Sequence changes in a three-helix minibinder modelled against a RES family NAD+ phosphorylase

The target was a RES family NAD+ phosphorylase from Hyphomicrobiales, possibly a single domain of the full protein. Enzymes of this family break down NAD+.
Target sequence: MKAWRIANRKFNMLEGAGGRYVGGRWHSAGRPIVYLAEHPALAALEVLVHMDMAMADLPEYLLLKVDVPDTVEIRVIDCDPLQSDKTVAAGNRWLASGETALCRVPSAVMPHSYNYLLNPAHPDAATARIEEEMSFAFDARLFRWRA

The site considered here combined several kinds of surface. Helical residues included A17, G18, G19, R20, Y21, A43, E46, V47 and H50; strands contributed R5, N8, Y35, L36 and A37; loops supplied K10, F11, V22, G24, R25, M51, D52 and M53. Apolar and aromatic patches therefore lay beside both basic and acidic groups. The binder was an 81-residue minibinder with three helices.
Starting binder sequence: DEEELEDLREEYLRSGLSKEEFIEEMAEKLTDDQLEGPPPFPPDDDDDDDGDGFSLKTMKERIKDELRDMFRIMEEMRRRQ

None of these proteins was made or assayed: the structures and the binding effects alike were computed. Each mutant was compared with the current lead, which was at first the starting binder.

The first mutant carried the substitutions K to F at position 29, in helix 2, and L to F at position 56, in helix 3. The starting binder had no reliably modelled placement on the target, so the contacts of the old residues were unknown. In comparison to the current lead, the binder carrying K29F and L56F showed a predicted loss of affinity for the target. No dependable placement emerged, so the contacts offered no explanation. The lead was retained.

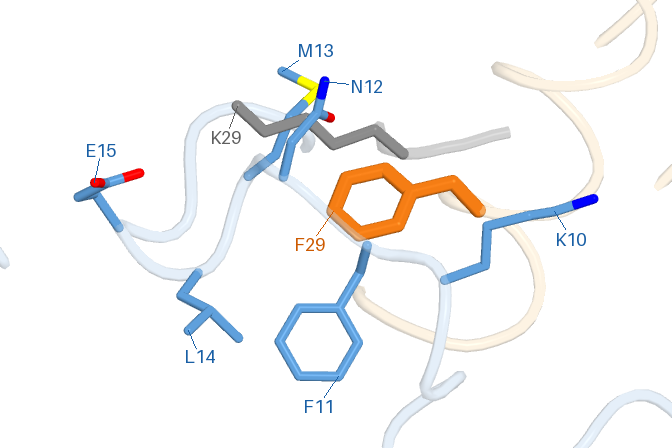
Close-up of K29F near target residues K10, F11 and E15, with the old side chain in gray, the new one in orange and the target's residues in blue. Here and below, any dashes link polar atoms that lie close in one sampled model; the discussion ignores those that don't recur across predictions.

The second mutant combined E to K at position 28 with K to R at position 29, both in helix 2 and both without established contacts. Summary for E28K and K29R: a predicted setback. The first substitution reversed a charge and the second preserved one, but with the placement still unresolved neither could be blamed. The lead stayed unchanged.

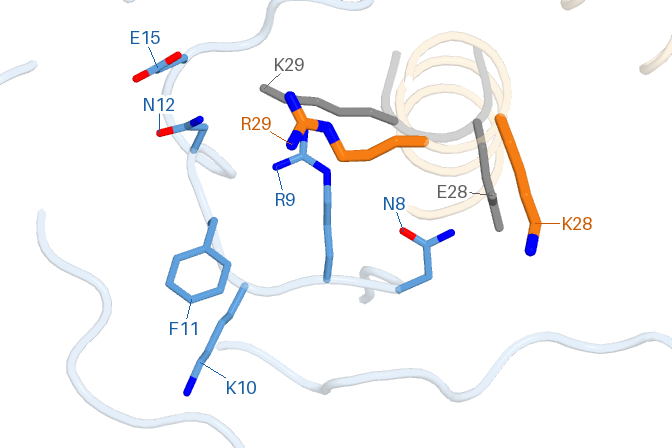
Close-up of K29R and E28K near target residues N8, K10, F11 and E15.

The third mutant changed E to F at position 28 and D to S at position 32, again in helix 2. Swapped into the current lead, the paired change was predicted to impair binding to the target. Both substitutions removed an acidic group, but no trustworthy contacts were available to show whether this mattered. The lead was kept.

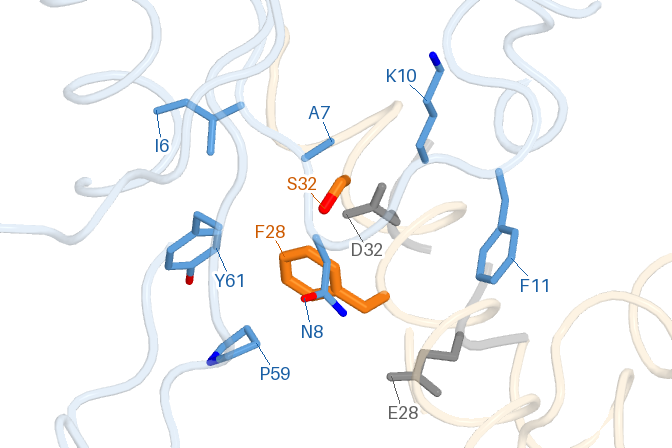
Close-up of E28F and D32S near target residues N8, K10, F11 and Y61.

The next mutant carried E to I at position 4, in helix 1, and L to I at position 30, in helix 2. Neither old residue had a known contact. In comparison to the current lead, the binder carrying E4I and L30I showed a predicted gain in affinity for the target. I4 now lay against target Y21 and A29, and I30 against G18 and V22. Replacing a charged side chain with an apolar one at position 4 plausibly suited Y21, although the two substitutions were not separated. This mutant became the current lead.

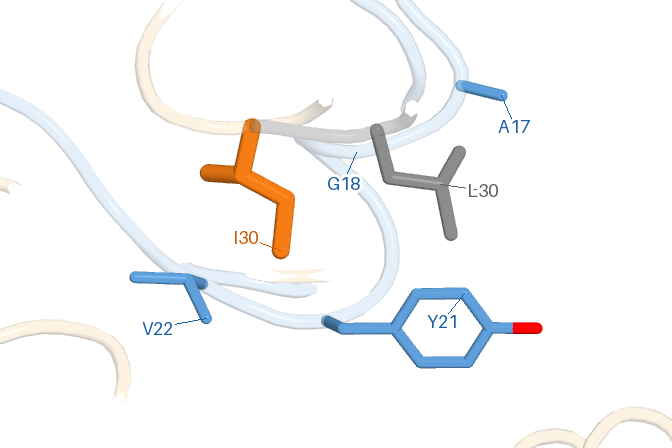
Close-up of L30I near target residues A17, G18, Y21 and V22.

The following mutant carried D to E at position 32 and L to K at position 35, in the loop after helix 2. In the lead, D32 formed a salt bridge with target R5, and its side chain hydrogen-bonded to the backbone of N8; L35 covered Y35, L36, A37 and E46. Summary for D32E and L35K: a predicted setback. The modelled placement was no longer reliable at either position. A charged lysine was probably a poor replacement for leucine on this largely apolar patch, but the effect of D32E could not be separated. The lead was retained.

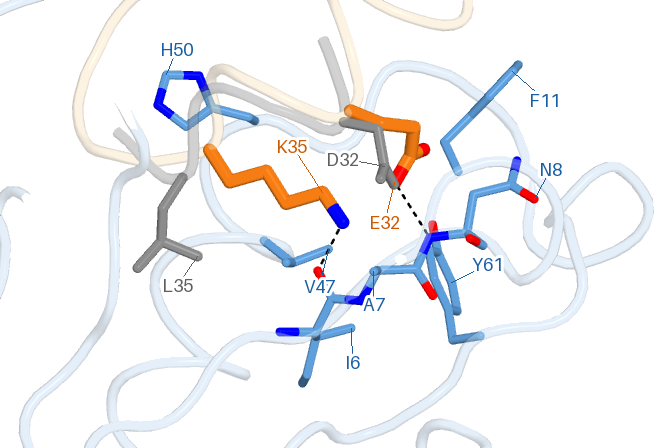
Close-up of D32E and L35K near target residues N8, F11, V47 and H50.

The next substitutions, both in helix 3, were T to V at position 58 and E to G at position 66. T58 had rested on target D52, while E66 had only grazed V22. Swapped into the current lead, the pair was predicted not to alter binding to the target. V58 kept only a slight contact with D52 and G66 had none that persisted. Nearby, binder S55 gained a hydrogen bond to D52, while D7 lost its salt bridge with R20, changes that may have offset one another. The lead was kept.

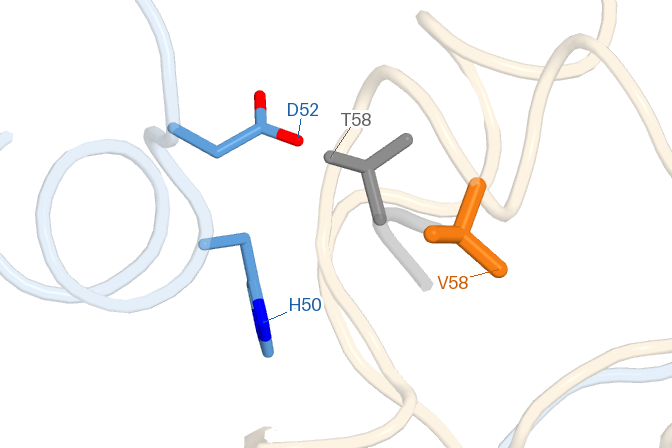
Close-up of T58V near target residues H50 and D52.

The next mutant paired E to D at position 36, in the loop, with T to K at position 58. E36 had bridged to target R25, hydrogen-bonded to W26 and N115, and sat uncomfortably near the like-charged E46; T58 again touched D52. In comparison to the current lead, the binder carrying E36D and T58K showed no predicted change in affinity for the target. D36 kept the salt bridge, both hydrogen bonds and the proximity to E46, which may explain the small effect. K58 made only slight contact with D52 despite its opposite charge. The lead was unchanged.

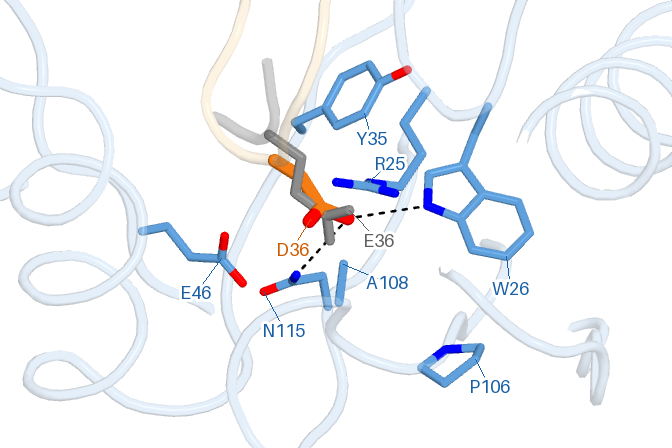
Close-up of E36D near target residues R25, W26, Y35, E46 and N115.

The following mutant changed P to S at position 38 and P to F at position 40, both in the loop. The prolines had made only light contact, P38 with target G24 and R25 and P40 with R25 and S84. Summary for P38S and P40F: a predicted neutral change. S38 gained hydrogen bonds to R25 and E46, and F40 covered G24, R25 and S84. However, the binder shifted, and L35 exchanged Y35, L36 and A37 for V47 and H50, so the new contacts may have been paid for elsewhere. The lead was retained.

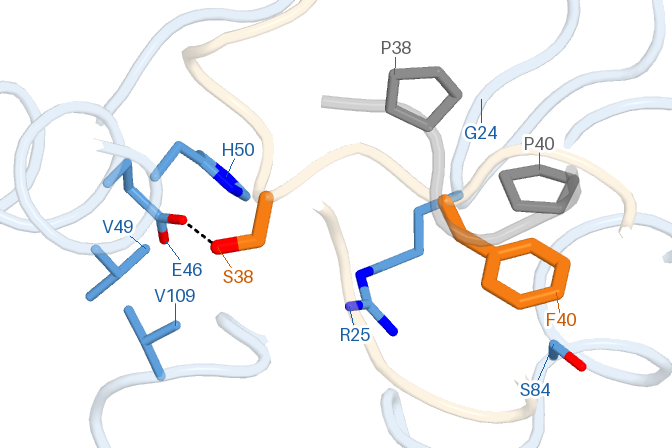
Close-up of P38S and P40F near target residues G24, R25, E46, H50 and S84, with the old binder laid onto the new pose.

The next mutant carried E to F at position 36 and P to A at position 38. E36 still held target R25 while lying near E46, and P38 touched G24 and R25 only lightly. Swapped into the current lead, the pair was predicted to boost binding to the target strongly. F36 covered Y35, L36, A37, E46 and N115, while the backbone of A38 hydrogen-bonded to H50. An aromatic side chain probably suited this patch better than an acid beside E46, even at the cost of the R25 salt bridge. The binder also shifted, and the share due to P38A was unresolved. This mutant became the current lead.

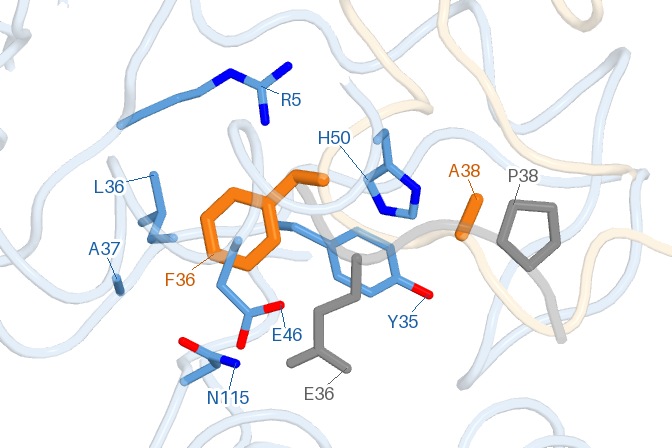
Close-up of E36F and P38A near target residues Y35, L36, A37, E46 and H50.

The next substitutions were L to R at position 35 and L to I at position 56. L35 rested on target H50, to which its backbone also hydrogen-bonded; L56 packed against M51 and M53 and shared a backbone-to-backbone hydrogen bond with H50. In comparison to the current lead, the binder carrying L35R and L56I showed a large predicted loss of affinity for the target. R35 kept the H50 contacts and reached V47, whereas I56 lost all its lasting contacts. That loss was the likelier cause, though a charge beside V47 may have contributed. The lead was kept.

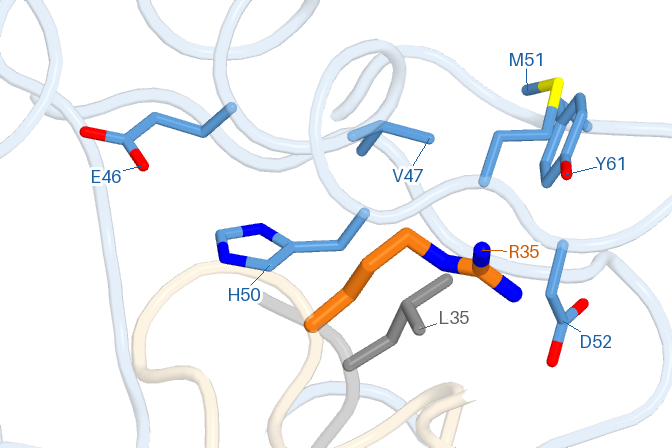
Close-up of L35R near target residues E46, V47, H50 and M51.

The next mutant carried G to V at position 37 and P to H at position 39, both in the loop. G37 shared a backbone-to-backbone hydrogen bond with target R25, and P39 lightly touched G24, R25 and H50. Summary for G37V and P39H: a large predicted setback. V37 retained the hydrogen bond and added contacts with G24 and Y35, while H39 held nothing steadily. Binder E25 also lost its salt bridge with K10. The added bulk at G37 may have been costly, but the contacts did not settle the matter. The lead was retained.

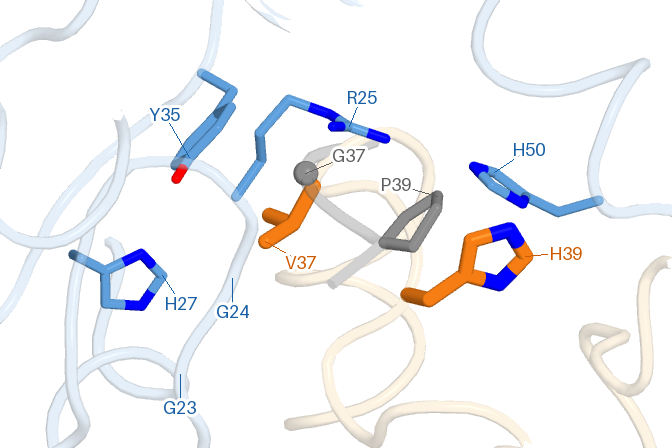
Close-up of G37V and P39H near target residues G24, R25, Y35 and H50.

The following mutant combined K to F at position 29 with F to M at position 36. K29 lay on target F11 and bridged to E15; F36 covered Y35, L36, A37, E46 and N115. Swapped into the current lead, the pair was predicted to boost binding to the target. F29 now met F11 and A17, and M36 kept Y35, L36 and A37 while adding R5 and A43. Both new side chains were uncharged and matched apolar surface, a plausible reason for the gain, though neither was tested alone. This mutant became the current lead.

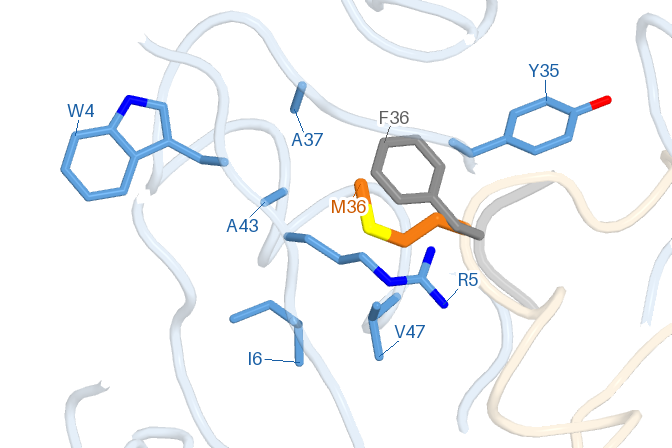
Close-up of F36M near target residues R5, Y35, A37, A43 and V47.

The next substitutions were M to F at position 26, in helix 2, and P to K at position 39. M26 lay against target Y21, and P39 lightly touched G23, G24, R25 and H50. In comparison to the current lead, the binder carrying M26F and P39K showed no predicted change in affinity for the target. F26 stayed on Y21, as expected of another large apolar side chain, and K39 settled on G24 and R25. Binder L56 meanwhile lost M51 and M53. The lead was unchanged.

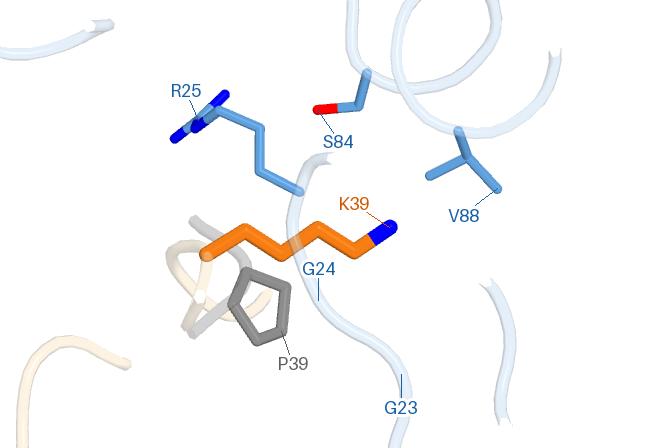
Close-up of P39K near target residues G23, G24, R25 and S84.

The next mutant carried L to M at position 35 and M to D at position 59, in helix 3. L35 rested on target H50 and M59 on V22. Summary for L35M and M59D: a predicted setback. M35 moved to V47, and D59 made only slight contact with H50 and D52. Exchanging an apolar side chain for an acid near D52 was a likely liability, but the loss could not be assigned to it alone. The lead was kept.

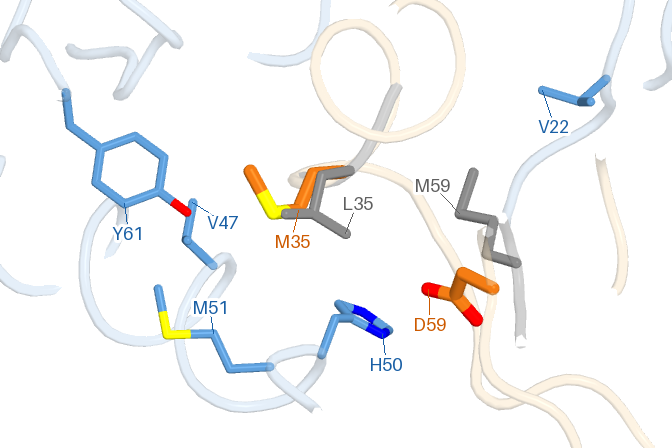
Close-up of L35M and M59D near target residues V22, V47, H50 and M51.

The following mutant paired E to A at position 28 with F to Y at position 54, in the loop before helix 3. E28 bridged to target K10 and lay on F11, while the backbone of F54 hydrogen-bonded to H50. Swapped into the current lead, the pair was predicted not to alter binding to the target. A28 lost the salt bridge and nearly all contact with F11, whereas Y54 kept its backbone hydrogen bond. The K10 bridge thus appeared to contribute little, unless Y54 masked a loss. The lead was retained.

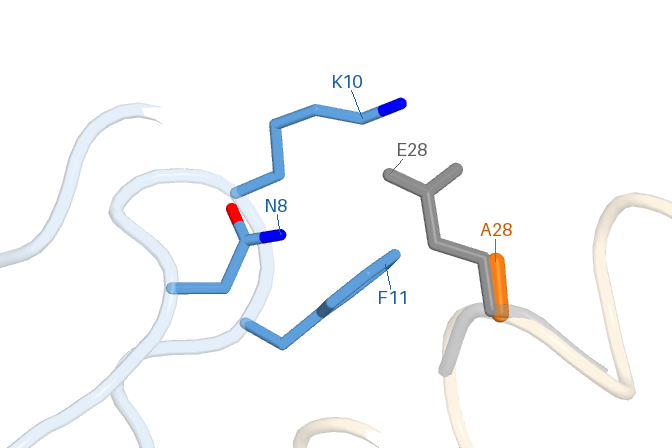
Close-up of E28A near target residues N8, K10 and F11.

The next substitutions were Q to M at position 34, in helix 2, and K to R at position 57, in helix 3. Q34 lay on target G18, G19 and V22, and its side chain hydrogen-bonded to the backbone of I33; K57 met D52 and M53. In comparison to the current lead, the binder carrying Q34M and K57R showed no predicted change in affinity for the target. M34 exchanged the hydrogen bond for packing on I33, and R57 gained a salt bridge with D52. These gains and losses may have balanced. The lead was unchanged.

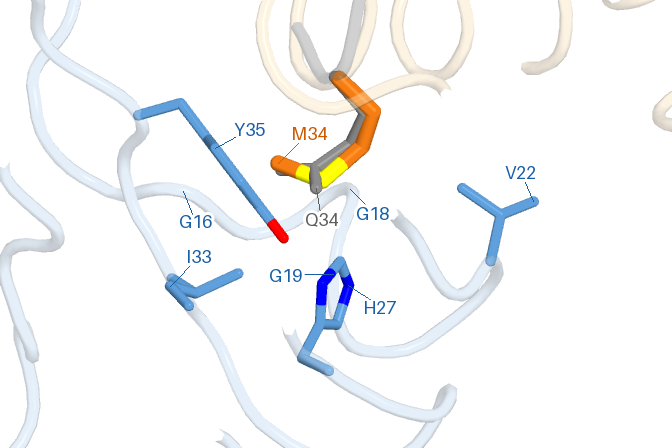
Close-up of Q34M near target residues G18, G19, V22 and I33.

The next mutant carried P to K at position 39 again, now with E to M at position 66, in helix 3. P39 still made only light contact, and E66 had no lasting target contact. Summary for P39K and E66M: a predicted improvement. K39 again lay on G24 and R25, while M66 reached Y21. Since K39 had accompanied a neutral result earlier, the apolar contact of M66 was the likelier source, though this was not isolated. This mutant became the current lead.

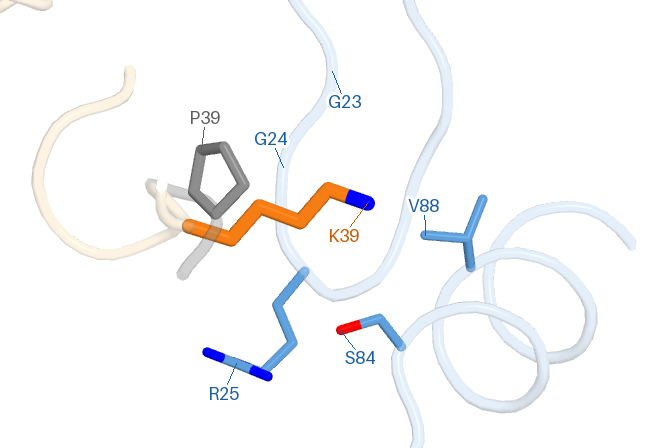
Close-up of P39K near target residues G23, G24, R25 and S84.

This last mutant was the best design overall, with a large predicted gain over the starting binder. It carried E4I, K29F, L30I, E36M, P38A, P39K and E66M.
Final binder sequence: DEEILEDLREEYLRSGLSKEEFIEEMAEFITDDQLMGAKPFPPDDDDDDDGDGFSLKTMKERIKDMLRDMFRIMEEMRRRQ

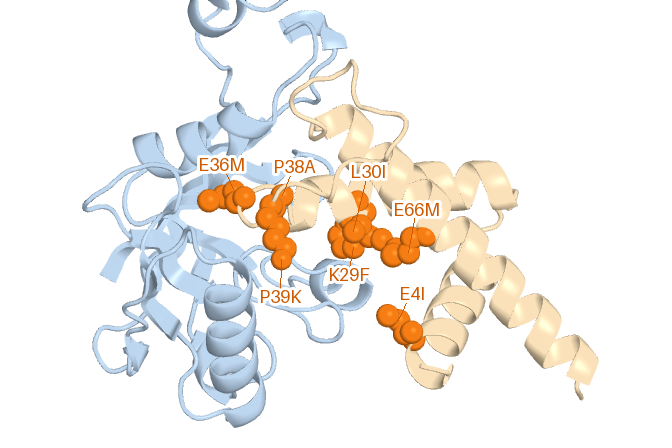
The whole final complex, with the target in pale blue, the binder in pale orange and the side chains that differ from the start shown as orange spheres.

Taken together, the predictions favored a binder that covered the target's apolar and aromatic surface while keeping a few well-placed polar contacts. Around target Y21, positions 4, 26, 30 and 66 called for apolar side chains; I4, M26, I30 and M66 all met it in the final model. Position 29 favored phenylalanine against F11 and A17 only in the later lead, since the same substitution had accompanied a loss in the starting binder. At position 36, a large uncharged side chain appeared preferable to an acid beside E46, with methionine or phenylalanine covering Y35, L36 and A37.

Leucine was the safest choice at positions 35 and 56, near V47, H50, M51 and M53: every replacement tried there accompanied a predicted loss, although always alongside another substitution. With the same reservation, the predictions favored keeping G37, whose backbone met R25, and D32 and M59. D33, never varied, formed a salt bridge with R5. Positions 28, 34, 54, 57 and 58 tolerated some changes, so their individual contacts seemed less decisive. The main things to avoid were charge on the apolar patches, added bulk at G37 and an acid near D52.